Side-Chain Replacements in a Nanobody Facing a Bacillota Nucleotidyltransferase Domain

The binder covers a mostly greasy surface where helices meet the edge of a strand, flanked by loops and with a few charged residues at its margins. This surface belongs to a nucleotidyltransferase domain-containing protein from Bacillota. The binder is a nanobody, and both chains are numbered sequentially as shown.

Target sequence: MPEASSDSRKNNSKARNTDLGEPISSLVHILSQVSEIERVILFGSRARGDHEERSDIDLAVDAPNMEIAKWDETCLLMAENSKTLLAIDLIWLQRAPNRLVQRIQSEGVIVFERENQSIH

Starting nanobody sequence: QVQLQESGGGLVQAGGSLRLSCAASGRTDGISEVAWFRQTPGKEREFVAAIYLDDGSTLYADSVKGRLTISRGNAKNTVSLQMNVLKPDDTAVYYCAAFRESPYSAWLYWGQGTQVTVSS

Here is the predicted structure of the unmutated complex.
């Protein structure tokens, strides 16, 4: 169950994330605070539903305007604020090989999407 | 594909020393950074120290500067944390973390943790 913070500004993009559960919900929340990130996509065994309790957490980040320095900062932010000991695989969608992007698009579940009325 | 195992924790008197070790196994090529974090019950995990494996540069939290030293271990694929002049406030579970990176991905692995208890 999501616990949208009562003092969060209006992060309306979290409404569809209510079913994720921990630790994924907390990780997605961290990524949602990075303004350059437009979407977060869960993929791999957890998106397919064939994962084990100790399976990695595979997340892809859609951030077309992000610079490399910000990507590095985001990776560190995840490590510093993660509440899980599970391995986390974080993919920058714009830099990933085409076959991996296609796999993510075919099996992935969008777990955060930034609300934007002018750019889509 | 990377397993991390911490060792060297235990009970020590204030002012004493301990040496923690983190051993990596599995797909250890491509690990770019190893870090230590610590956590006390009811608090968030706190960064302690990191070492970059390409050039050996290090980073320390302010709370531990001058007392803790991170370095490569003597055994292959190990990193050590030398802890001197220990204080009761250093009591925590210490976790090793490893970052494995490529231009489009970051993969974060955690060890299981080792308890350090500093008595006064």

In the starting model, the nanobody's CDR3 does most of the work. Its Y104, A106 and L108 pair backbone to backbone with target strand residues W92, L90 and I88. The Y104 side chain packs on target I91, R95, A96, P97 and L100, A106 on C75, and L108 on A79 and I88. Binder W107 lies against D56 and D89, F99 against A79, and Y109 against A87. Framework residues F37, R45, Y95 and W110 add contacts around A79, E80, S82 and L85. Structures and binding effects alike are computed, the effects coming from how a structure prediction model scores each interface; nothing here is measured. Each design is compared with the baseline, the best design up to that point.

It would seem that F99L/Y104R leaves predicted affinity for the target far lower, and the baseline stands. F99 packs on target A79, while Y104 covers the I91 to L100 patch. With both replaced, the model offers no trustworthy placement for either new residue. Arginine brings positive charge close to target R95, a plausible source of trouble, though the two replacements are not separated.

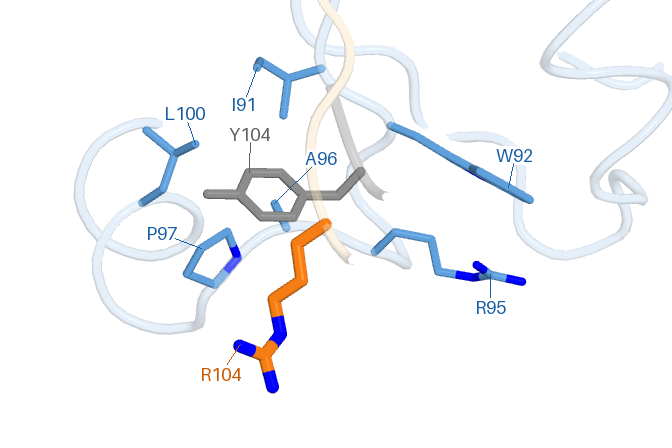
Close-up of Y104R with target residues I91, W92, R95, A96, P97 and L100; the old side chain is gray, the new one orange and the target blue. These views use one predicted model apiece and draw its polar contacts as dashes; the description keeps to bonds found in a majority of the models.

For Y104S/A106S/L108I, the predicted outcome is a large loss of affinity, so the baseline is kept. Three neighbouring CDR3 contacts change together, and none can be placed reliably afterwards. Serine at 104 is too small to cover what tyrosine covers, which may contribute; the shares of A106S and L108I remain unknown.

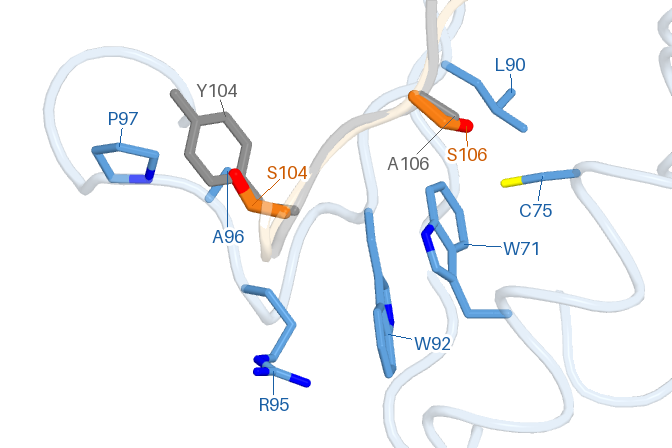
Close-up of Y104S and A106S, laid onto the earlier design's pose, with target residues W71, C75, L90, W92, R95, A96 and P97.

Flag on P103K/Y104F/L108R: possible large affinity loss by the model's estimate, with no change of baseline. Binder P103 only grazes target W92 and R95, whereas L108 sits on A79 and I88. The replacements lack a dependable pose. The likeliest difficulty is charge: lysine arrives near R95, and arginine takes a place among nonpolar residues.

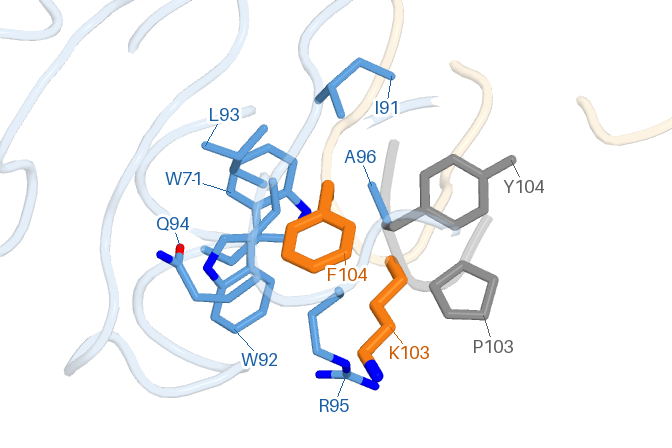
Close-up of Y104F and P103K, laid onto the earlier design's pose, with target residues W71, I91, W92, L93, Q94, R95 and A96.

It would seem that A106S/L108P leaves predicted affinity much lower, and the baseline does not move. Y104 is untouched here, yet the new residues at 106 and 108 have no reliable placement. Both positions pair with the target through their backbones, and proline is poorly suited to such pairing, a possible reason for the loss. Serine's part cannot be isolated.

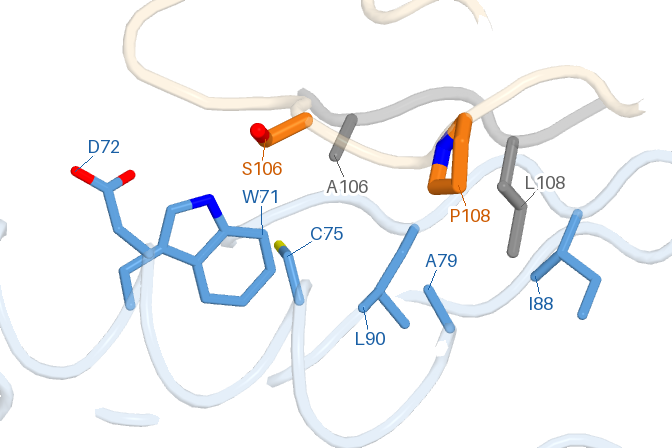
Close-up of A106S and L108P with target residues W71, D72, C75, A79, I88 and L90.

For Y104T/S105A, the predicted outcome is again a large loss of affinity, and the baseline remains. S105 makes only light contact with target W71, D89, L90 and I91, while Y104 has a broad footprint. Neither replacement is placed with confidence. Threonine has no aromatic ring and much less surface than tyrosine, which probably matters, but S105A may also contribute.

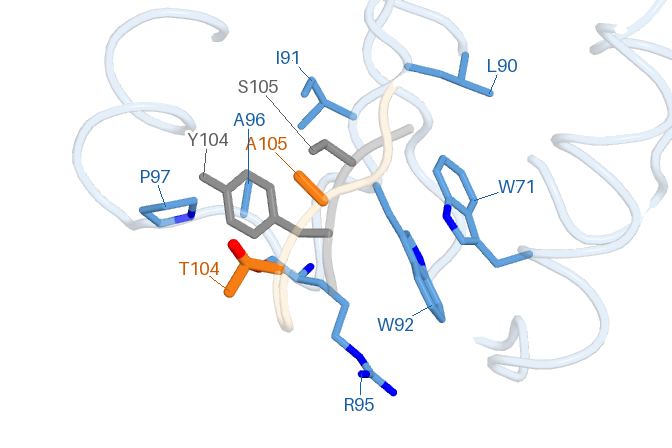
Close-up of Y104T and S105A with target residues W71, L90, I91, W92, R95, A96 and P97.

Flag on F99Y/Y104F/S105D: possible large affinity loss, as modelled, leaving the baseline in place. Both aromatic positions stay aromatic, yet the contacts of all three new residues are unresolved. One candidate is S105D, which puts a negative charge near target D89. The set does not show whether Y104F would be tolerated alone.

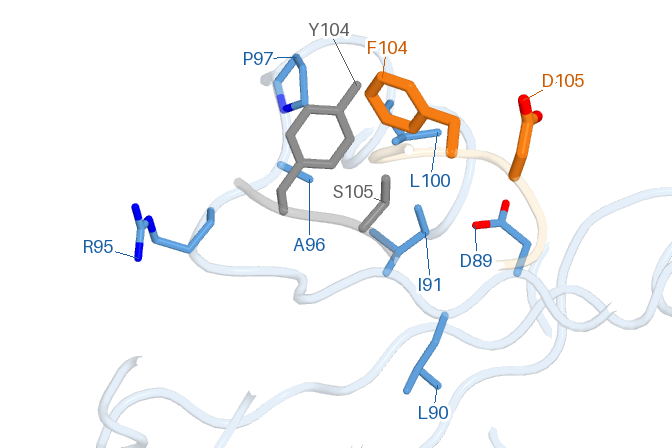
Close-up of Y104F and S105D, laid onto the earlier design's pose, with target residues D89, L90, I91, R95, A96, P97 and L100.

It would seem that E33T/L108I leaves predicted affinity for the target higher, and both replacements are carried forward. Residue 33, in CDR1, has no steady target contact before or after. I108 keeps the packing on A79 and I88 and the backbone pairing with I88, while W107 additionally reaches A87. Isoleucine is as nonpolar as leucine and similar in size, so it plausibly suits the same site, but the contacts do not settle which replacement helps.

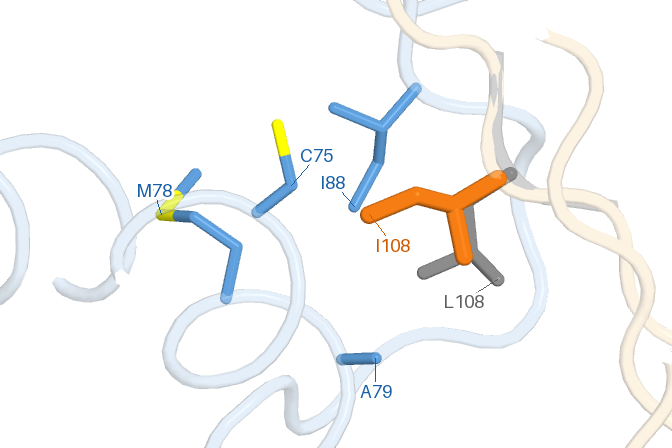
Close-up of L108I with target residues C75, M78, A79 and I88.

For I108W, made alone, the predicted outcome is a loss of affinity, and the baseline keeps I108. Tryptophan retains the contacts with A79 and I88 and adds M78. R45 also gains packing on L85, but F37 loses E80 and W107 loses D56. The larger side chain may fit only by disturbing its neighbours.

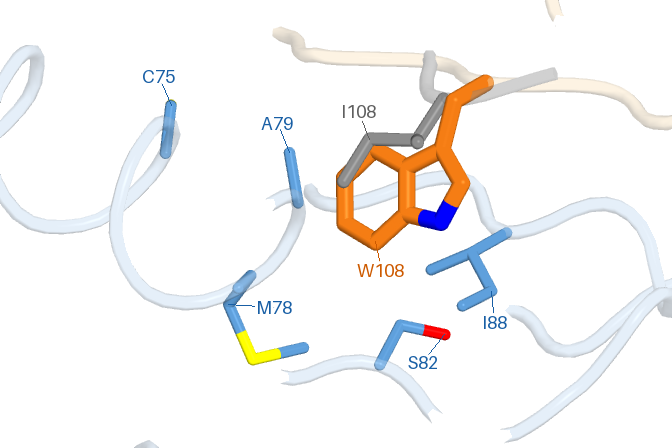
Close-up of I108W with target residues C75, M78, A79, S82 and I88.

Flag on Y104F/I108R: possible large affinity loss in the model, with the baseline retained. Neither new residue has a trustworthy position. Arginine would place a charge where isoleucine met A79 and I88, a reasonable explanation. Phenylalanine keeps the ring of Y104 but drops its hydroxyl, and its effect stays hidden behind the second replacement.

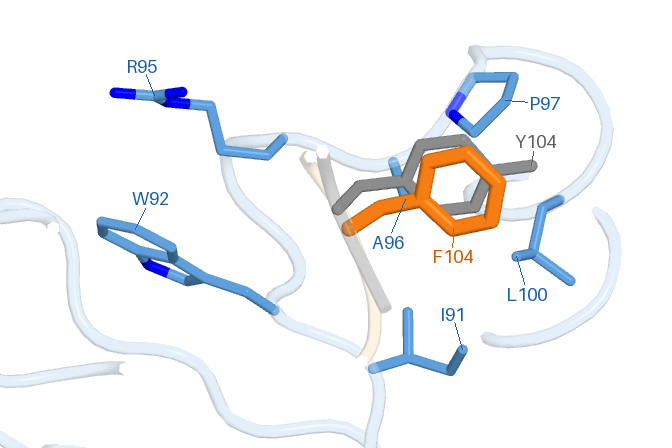
Close-up of Y104F with target residues I91, W92, R95, A96, P97 and L100.

It would seem that Y104L leaves predicted affinity far lower, so Y104 stays in the baseline. This is a single replacement, and the loss can be assigned to it. Leucine is nonpolar but has neither ring nor hydroxyl, and the model cannot settle it against the patch from I91 to L100. Greasiness alone appears not to be enough at this position.

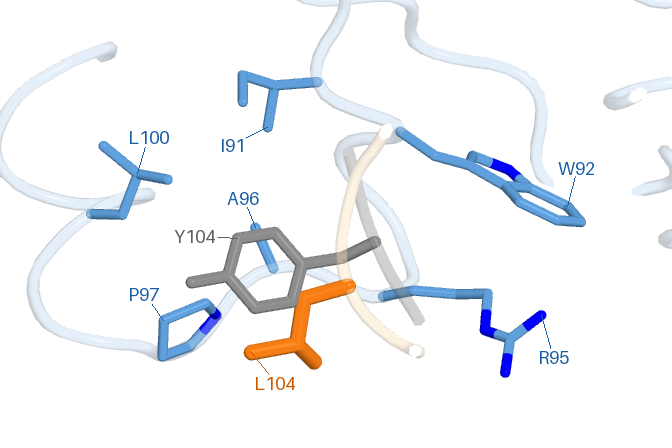
Close-up of Y104L with target residues I91, W92, R95, A96, P97 and L100.

For Y104H/A106V/I108P, the predicted outcome is a large loss of affinity, and none of the three is kept. All three backbone-pairing positions change at once and lose any dependable placement. Proline at 108 is a likely contributor, being ill suited to backbone pairing. Histidine and valine cannot be judged separately.

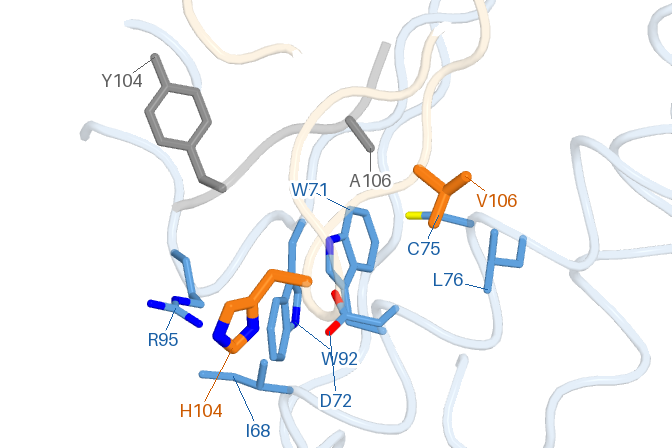
Close-up of Y104H and A106V, laid onto the earlier design's pose, with target residues I68, W71, D72, C75, L76, W92 and R95.

Flag on F99V/Y104V/I108W: possible large affinity loss on the model's reckoning, and the baseline holds. F99 packs here on target L76 and A79. I108W alone kept its pose and cost less, so the valines probably add to the damage. Both are smaller than the aromatic residues they replace, though their separate effects are not known.

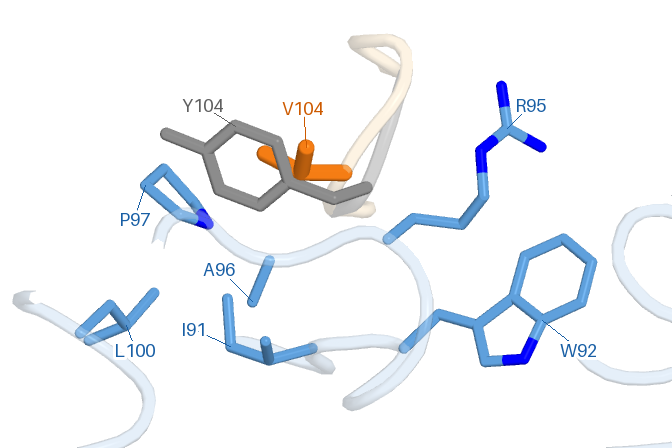
Close-up of Y104V with target residues I91, W92, R95, A96, P97 and L100.

It would seem that I108K leaves predicted affinity much lower, and I108 remains in the baseline. As the only replacement, lysine carries the whole effect. It puts a positive charge where isoleucine packed on nonpolar A79 and I88, and no confident contacts replace those lost. The mismatch in polarity is the probable cause.

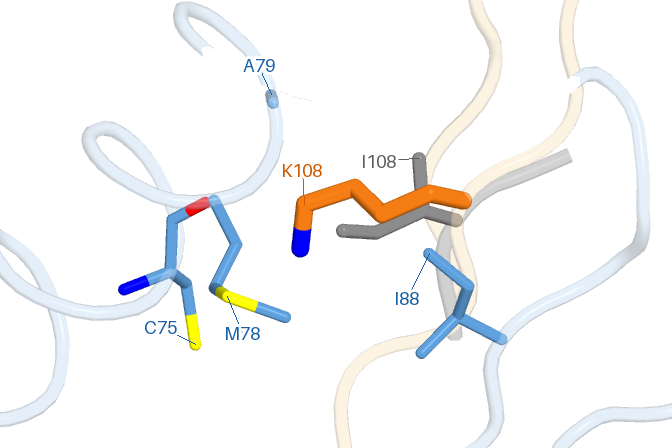
Close-up of I108K with target residues C75, M78, A79 and I88.

For A106F, also made alone, the predicted outcome is a gain of affinity, and F106 joins the baseline. Like alanine, it packs on target C75 and pairs backbone to backbone with L90, so the listed contacts do not account for the gain. A larger nonpolar side chain may simply bury more surface there.

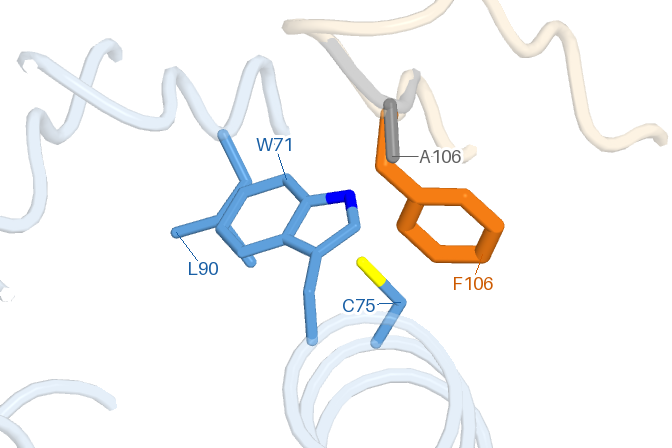
Close-up of A106F with target residues W71, C75 and L90.

Flag on D54G/P103D/W107S: possible affinity gain, as predicted, and all three enter the baseline. Residue 54, in CDR2, has no steady contact either way. D103 gains a hydrogen bond from its backbone to R95. S107 gives up the tryptophan's packing on D56, I88 and D89 but keeps a hydrogen bond to D89, while R45 gains one to S82. Small, polar serine may suit this acidic edge, but the gain belongs to the set.

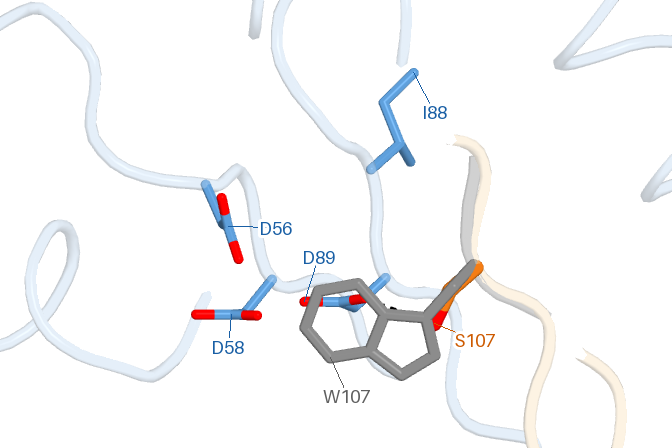
Close-up of W107S with target residues D56, D58, I88 and D89.

It would seem that F99T/Y104R leaves predicted affinity far lower, and the baseline is unchanged. This time R104 is placed: it keeps the backbone pairing with W92, packs on R95 and P97, and its side chain bonds to the backbone of R95. It loses I91, A96 and L100, however, and T99 has no steady contact in place of F99's packing on A79. New polar contacts seemingly do not repay the lost nonpolar ones.

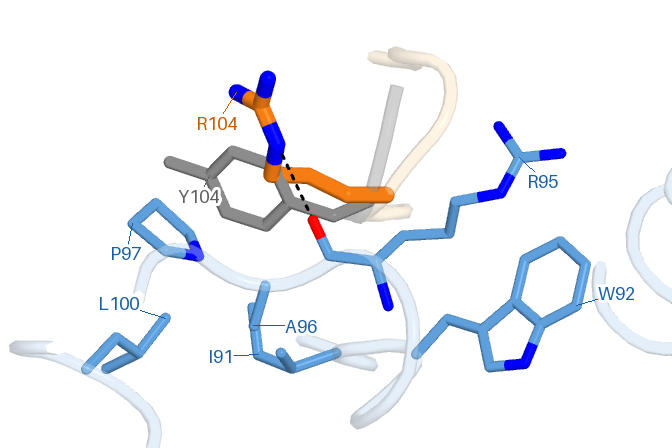
Close-up of Y104R with target residues I91, W92, R95, A96, P97 and L100.

For Y104N/Y109L, the predicted outcome is a large loss of affinity, and the baseline stays put. N104 still pairs with W92 but packs only on R95 and A96, missing I91, P97 and L100. L109 has just a faint contact with A87, where Y109 packed. Asparagine's small polar side chain probably covers too little, though Y109L may share the blame.

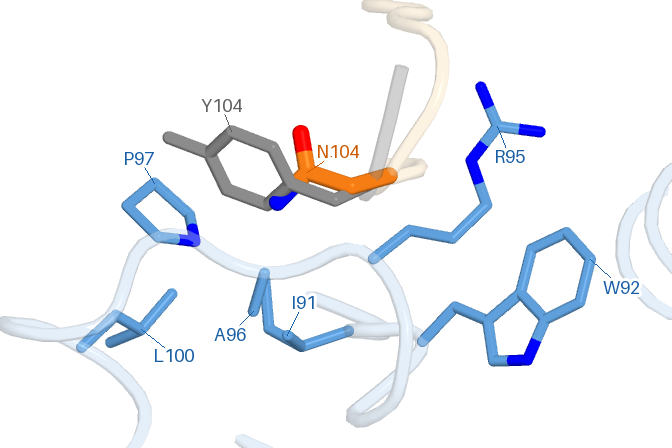
Close-up of Y104N with target residues I91, W92, R95, A96, P97 and L100.

The best design overall therefore carries E33T, D54G, P103D, A106F, W107S and L108I. Its predicted affinity is far above the starting design's, and its modelled interface is confident.

Final nanobody sequence: QVQLQESGGGLVQAGGSLRLSCAASGRTDGISTVAWFRQTPGKEREFVAAIYLGDGSTLYADSVKGRLTISRGNAKNTVSLQMNVLKPDDTAVYYCAAFRESDYSFSIYWGQGTQVTVSS

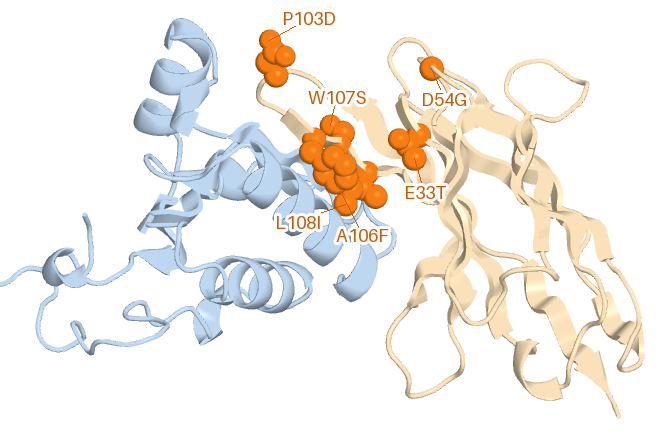
The whole final complex, with the target pale blue, the binder pale orange and the side chains that differ from the start shown as orange spheres.

For this target, the predictions favor a CDR3 that pairs with the strand at I88, L90 and W92 while filling the nonpolar surface beside it. Position 104 looks most demanding. Tyrosine serves it best among the residues tried; leucine fails alone, and the small, polar or charged alternatives fail in combinations. Phenylalanine remains an open question, since it was never tried alone. Position 108 wants a mid-sized aliphatic residue: isoleucine is favored, tryptophan costs affinity, and lysine costs much more. Arginine and proline there appear only in losing combinations, but are best avoided. Position 106 gains from phenylalanine; serine and valine were never isolated.

At the margins, serine at 107 can hold D89 without a large aromatic side chain, and aspartate at 103 is compatible with R95, though their individual value is unproven. Keeping F99 on A79 and Y109 on A87 is the cautious choice, as their replacements were tested only alongside changes at 104. The framework contacts of F37, R45, Y95 and W110 were never varied, so they are best preserved. Above all, the predictions argue against putting positive charge into the nonpolar patch around A79 and I88, or trading the broad cover of Y104 for a few polar contacts.